# Side-chain substitutions in a minibinder against a Bradyrhizobium effector-binding protein

A binder for this site on the Bradyrhizobium effector-binding domain-containing protein faced a mixed chemical problem. Aromatic rings, prolines and aliphatic side chains offered nonpolar surface to cover, but among them lay arginines and glutamates, which are costly to shield from water without a polar partner.

Target sequence: MIEPLRVLQTKPQLTAVIPIAVPREDIRKVMGPGLTELKAAVAAQNVVVTGPWFTHHVRNPGEIFDFEICLPVATLVAPVNRVKPGQRPAMNIVQTTYHGGYEGLGGAWEEFIGMIRAAGHRTVDGLYEAYAVGPEASADPKAWRTVLSKELVEV

Starting minibinder, 71 residues: SKKEEKKIEKEIAKEGLELLEDKDLEPDEVFEKLIKKFGKAAKKIKKYFGGYDGYLFEYVIKEYFRILLKQ

Here is the predicted structure of the unmutated complex.
């Protein structure tokens, strides 16, 4: 289930990122190793993590997933292998929170997009998906929270 | 039956971590083996990690198994 839509303005956020572009069928081969590599690099540099990890898809997912695995940080990482410093800029966004296991994320996005359209908002292509509460915090999938966001088009 | 479900979940988590950490198997192969041994209980757990087109996060799965063992 998803919560009602929220419209808000975000603050800039420093990140450590791994950019990935792969065919849709390959996403399951790259996400886990990418997240592991990212967390290890941040820890090795003693950079402080300041929030839950998220993905930033530079365009809506289709036959190609073109995205970044992102970790919010207090200070910039030095580049190492695929790991790069980044920043999520201040943005106007429309947002919701999905409650449940990850098998429901596809349906949650479909419902969320329908709500955005019904509300009359126009959004930039692409999306953000943040894993605010996951398995590391609770064994009960009903307690998991995934934040879905899209950037609003300025008029 | 809730007590039995938790016991089975702990057994799945213990064997799953051995397969992921000690045997260094890929998540898909780990769940194939867990489902063969534990049936529907392991299938249920696998579904929680089915994100975009059913992909699996090794890191997230390990953390989940560690939580199950503590509960």

Every structure and binding outcome here came from computation rather than experiment. Each mutant was made from the running best and compared with it.

## E63R

Given E63R, the model expected essentially unaltered binding. In binder helix 4, E63 had rested against target E136. Arginine might have paired with that acid, but the mutant could not be placed reliably, so no pairing was established. The starting design remained the running best.

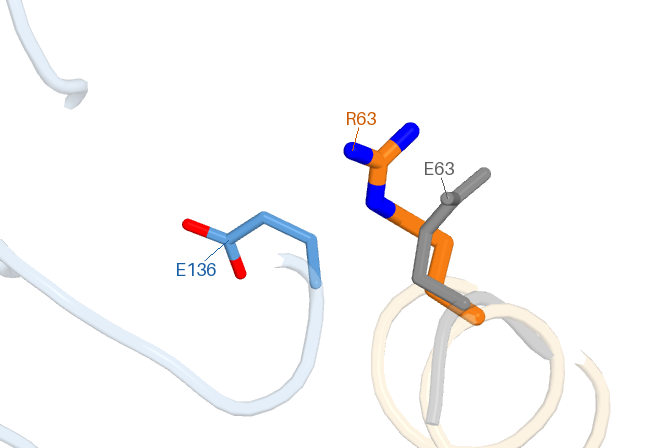
E63R beside target E136, with the old side chain in gray, the new one in orange and the target residue in blue. In every panel, a dashed line is a polar contact in that particular model; the text counts only contacts that most of the models share.

## Q71I

The Q71I substitution was predicted to spare affinity. The binder's terminal glutamine had grazed target A139, whereas isoleucine found no lasting partner. Binder L68 gained contact with A139, but Y64 lost its hydrogen bond to that residue's backbone, and Y52 stopped packing against target E129. These shifts may have cancelled out, and Q71 stayed.

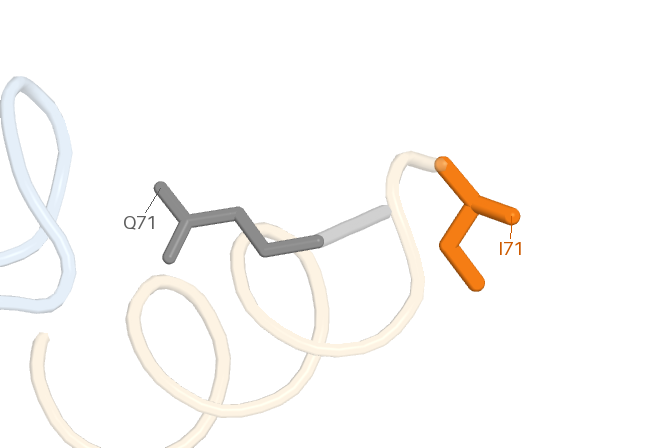
Q71I, with the old binder laid onto the new pose and no target residue near enough to draw.

## D28Q and I67Y

For D28Q with I67Y, the predicted consequence was a loss of binding. D28, in binder helix 2, had formed a salt bridge with target R28, while I67, in helix 4, had lain against target E136 and A139. The mutant's pose was uncertain. Either the missing charge or the added bulk could have been responsible, and neither substitution was kept.

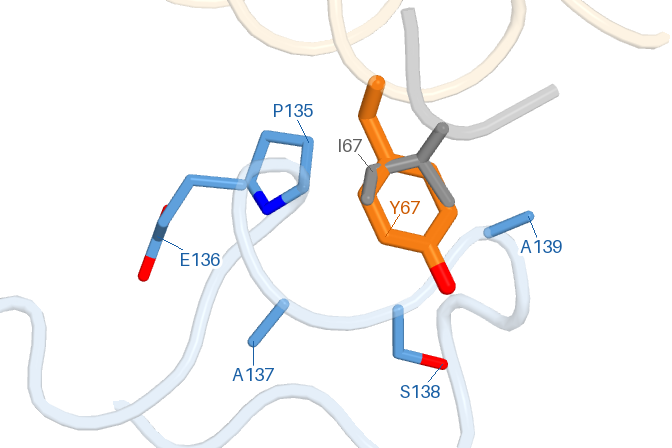
I67Y beside the target stretch from P135 to A139.

## E63I and I67V

Our calculations indicated that E63I with I67V favored complex formation. I63 reached target P135 as well as E136, while the smaller V67 kept A139 and released E136. Among other shifts, binder Y55 left target R28 and gained hydrogen bonds to E129 and Y131. This mutant alone could not separate the two substitutions, and both entered the running best.

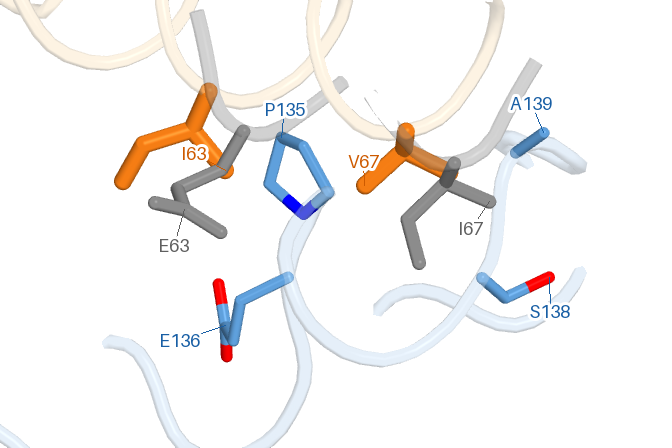
E63I and I67V with target P135, E136, S138 and A139.

## G50K

Given G50K, the model expected diminished binding. This binder loop glycine had only brushed target Y102 and E103. Lysine might have complemented the acid, but no dependable pose emerged. The loop may need glycine's small size or backbone freedom, and G50 was retained.

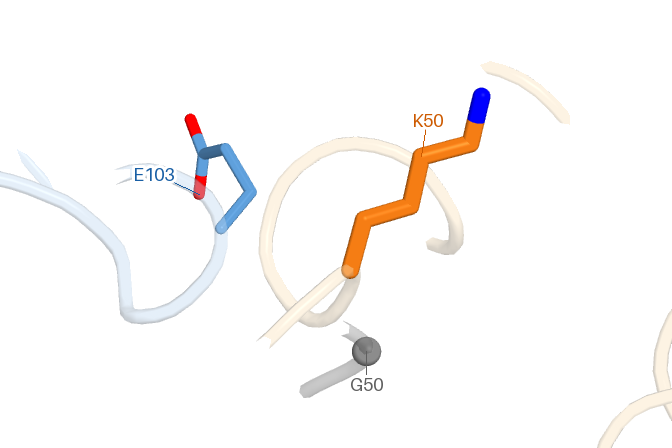
G50K near target E103.

## Y52V

The Y52V substitution was predicted to leave affinity about the same. In the running best, this binder loop tyrosine had leaned on target L105 and W109, whereas valine merely skimmed R28. The contacts did not explain why losing the ring cost so little. The running best kept Y52.

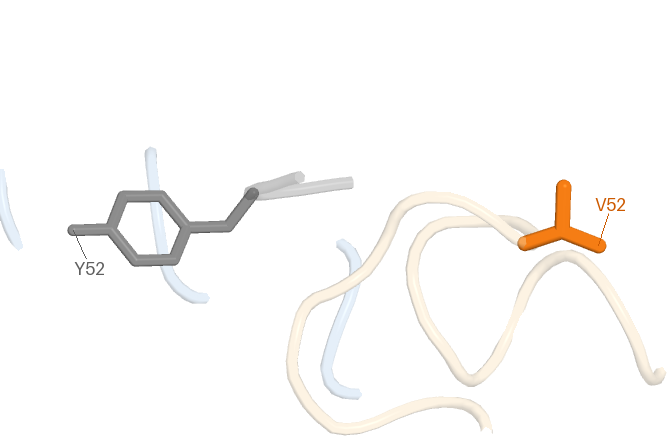
Y52V, with the old binder superimposed on the new pose and no target residue within drawing range.

## D28Y and D53Y

The computed consequence of D28Y with D53Y was a loss of affinity. Binder D28 and the loop residue D53 had formed salt bridges with target R28 and R24, respectively. Neutral tyrosines cannot make such pairs, a plausible cause, although the mutant's placement was unresolved and neither substitution was tested alone. Both aspartates stayed.

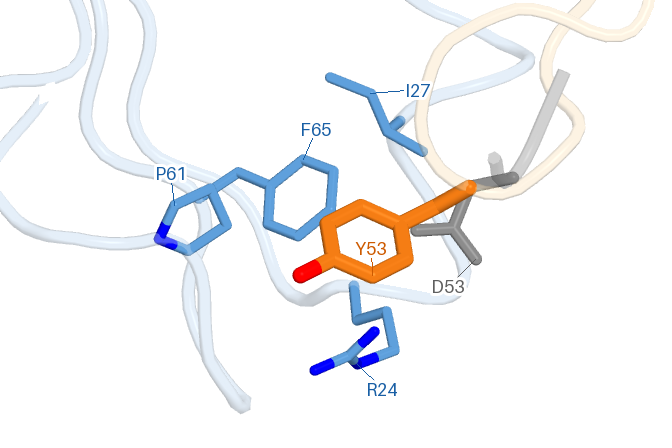
D53Y with target R24, I27, P61 and F65.

## Y64Q

Our calculations indicated that Y64Q disfavored complex formation. From binder helix 4, Y64 had nestled against target P135, A139 and W144 and hydrogen-bonded to the A139 backbone. No reliable pose was found with glutamine, which can form hydrogen bonds but probably could not replace the ring's reach and flat surface. Y64 was retained.

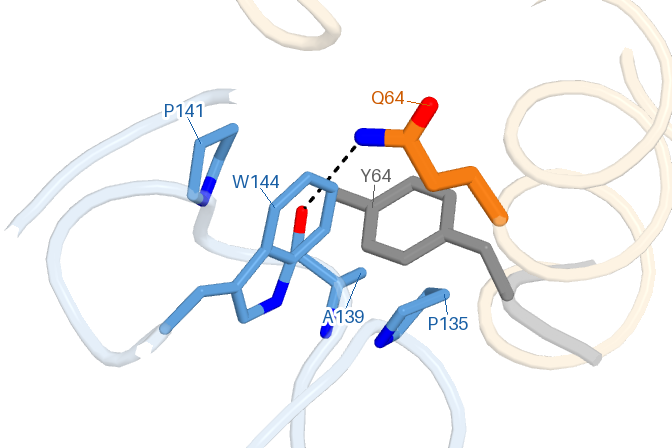
Y64Q among target P135, A139, P141 and W144.

## I63E

Given I63E, the model expected improved binding. The restored glutamate touched target E136 but not P135, which binder F49 now regained. Binder Y55 lost its hydrogen bonds to target E129 and Y131, so the contacts offered no clear explanation. This new running best differed from the start only by I67V, pointing to valine as the useful half of the earlier pair.

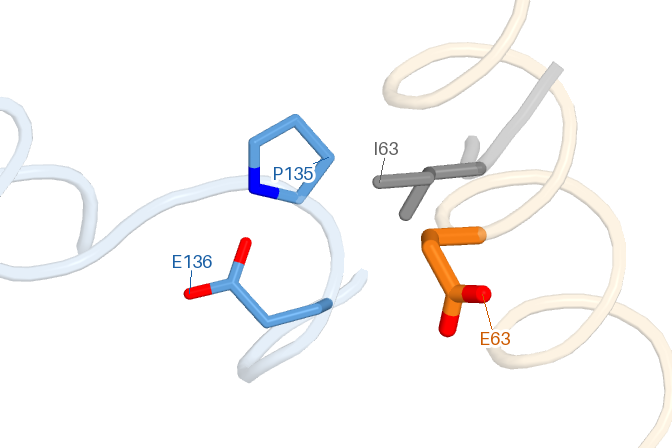
I63E beside target P135 and E136.

## Q71L

The Q71L substitution was predicted to compromise affinity. Leucine gave up glutamine's light touch on target A139. Binder L68 gained contact there, Y64 lost its hydrogen bond, and F57 parted from target M31. Since the neutral Q71I had also cost Y64 that bond, its loss alone could not explain the result. Q71 stayed.

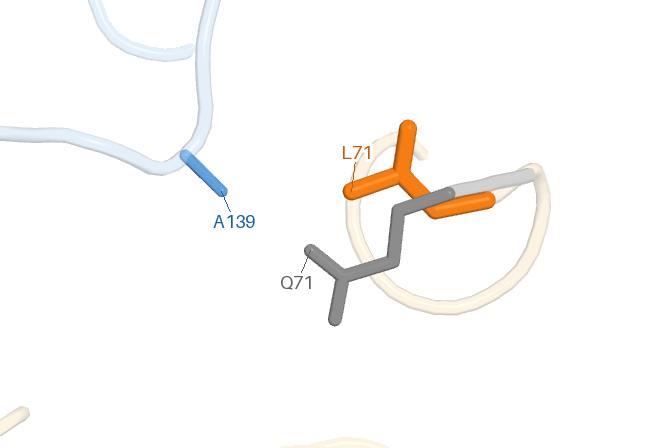
Q71L near target A139.

## V60N

For V60N, the predicted consequence was a gain in binding. Asparagine preserved valine's packing from binder helix 4 against target P135 and added a hydrogen bond to E136, although binder F57 lost contact with target M31. A small amide may suit this border between a nonpolar ring and an acid. N60 joined the running best.

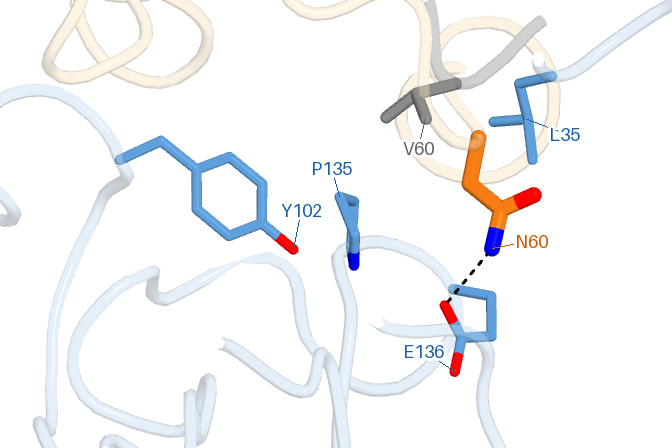
V60N with target L35, Y102, P135 and E136.

## D22K

Our calculations indicated that D22K favored complex formation. Neither residue at this position in binder helix 1 made persistent contact with the target, yet binder Y55 gained packing against target Y102, L105 and Y131. The effect was presumably indirect, perhaps through overall charge or a shift in the binder's seating. K22 was carried forward.

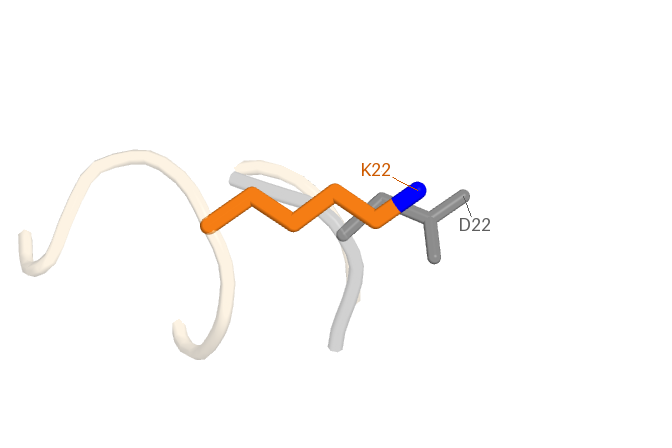
D22K, with no target residue close enough to show.

## F57Y and Y64E

Given F57Y and Y64E, the model expected greatly diminished binding. The binder loop residue F57 had covered target M31, G32, L35 and W53, while Y64 had occupied the patch around target P135 and W144. The mutant had no trustworthy pose. Both substitutions brought more polarity to largely nonpolar surfaces, so either could have contributed, and neither was kept.

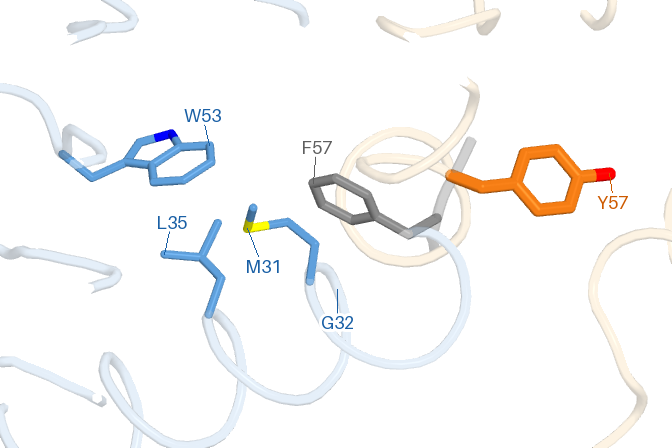
F57Y with target M31, G32, L35 and W53.

## F49Y

The F49Y substitution was predicted to compromise affinity severely. F49, in binder helix 3, had fitted among target Y102, P135 and W144. The tyrosine mutant could not be positioned with confidence, but the pocket may have lacked room or a partner for a hydroxyl. F49 stayed.

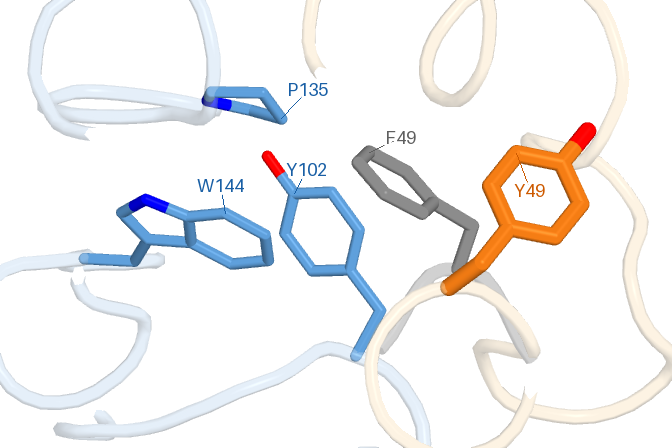
F49Y among target Y102, P135 and W144.

## D28E

The modelled consequence of D28E was a loss of affinity. Aspartate's salt bridge with target R28 dwindled to a glancing contact, suggesting that side-chain length mattered even with the charge preserved. Binder Y52 and D53 gained polar contacts, but Y55 lost its packing against target Y102, L105 and Y131. D28 was retained.

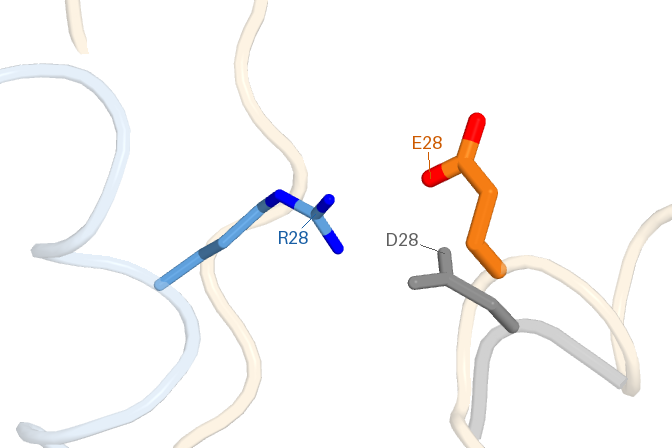
D28E beside target R28.

## Y64F

Our calculations indicated that Y64F strongly disfavored complex formation. Phenylalanine still met target P135, A139 and W144 but could not hydrogen-bond to the A139 backbone. Despite new polar contacts elsewhere, binder F49 and Y55 both lost target Y102, and Y55 also lost L105. Taken with Y64Q, this suggested that ring and hydroxyl together helped seat the binder. Y64 stayed.

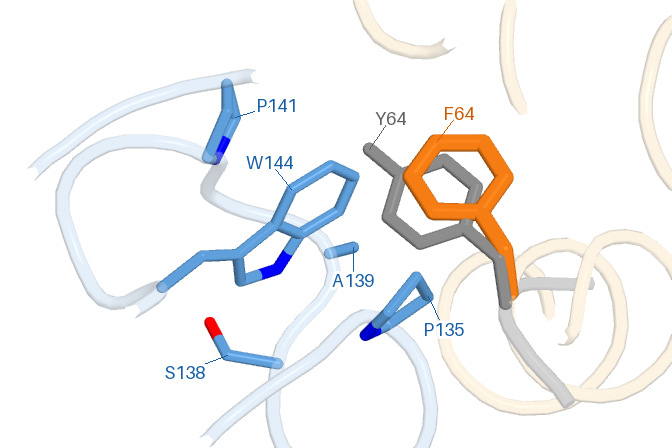
Y64F with target P135, S138, A139, P141 and W144.

## Y55W and L56F

Given Y55W and L56F, the model expected sharply diminished binding. In the binder loop, Y55 had contacted target Y102, L105 and Y131 and hydrogen-bonded to E129. Tryptophan lay instead against target I27, R28, M31 and F65. L56 had only grazed target R28, but F56 reached M31, W53 and Y131, while binder F57 lost M31, G32 and L35. The larger pair may have crowded the loop into a poorer arrangement, and it was not kept.

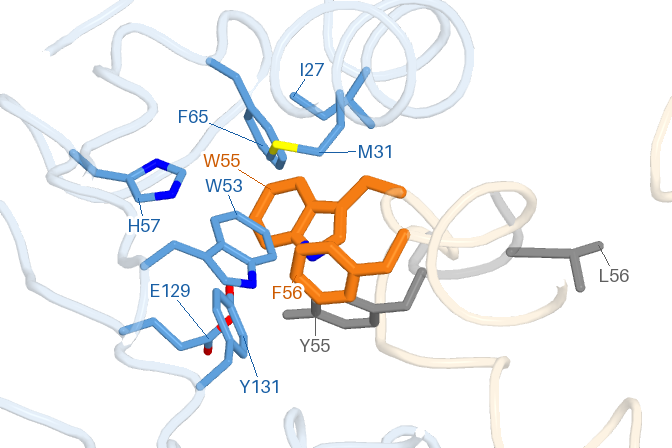
Y55W and L56F with target I27, M31, W53, F65, E129 and Y131.

## The design with D22K, V60N and I67V

The overall best carried D22K, V60N and I67V. It was predicted to bind far better than the start, with a confidently modelled interface.

Final sequence: SKKEEKKIEKEIAKEGLELLEKKDLEPDEVFEKLIKKFGKAAKKIKKYFGGYDGYLFEYNIKEYFRVLLKQ

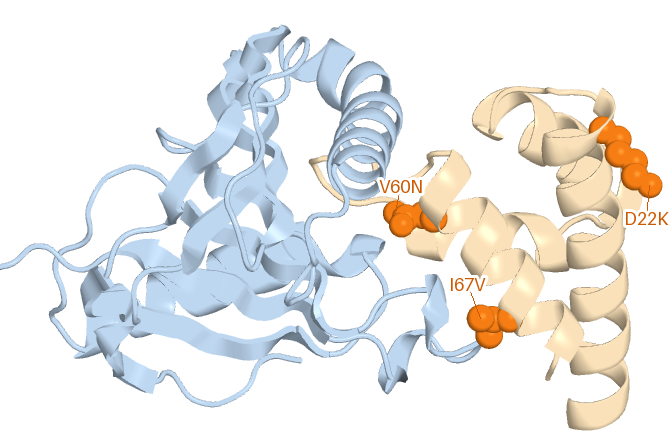
The final complex, with the target in pale blue, the binder in pale orange and the D22K, V60N and I67V side chains as orange spheres.

## What this target wants from a binder

The predictions favored an aromatic core on the binder: phenylalanine at 49 against target Y102, P135 and W144, and tyrosine at 64 with its hydroxyl reaching the target A139 backbone. Exchanging phenylalanine and tyrosine at either position carried a large predicted cost. Binder Y55 and F57 covered the patches around target L105 and W53, respectively, though each was changed only in a double mutant. Binder Y48 and Y59 also made contacts but were never varied.

Around that core, the predictions favored short binder side chains: aspartate at 28 opposite target R28, glycine at 50, valine at 67 and asparagine at 60, although the N60 hydrogen bond was absent from the final model. Glutamate was preferred to isoleucine at 63, and lysine to aspartate at 22, outside the interface. The predictions argued against enlarging binder residues 55 and 56 together, placing leucine at 71, or assuming that a conservative substitution would be harmless.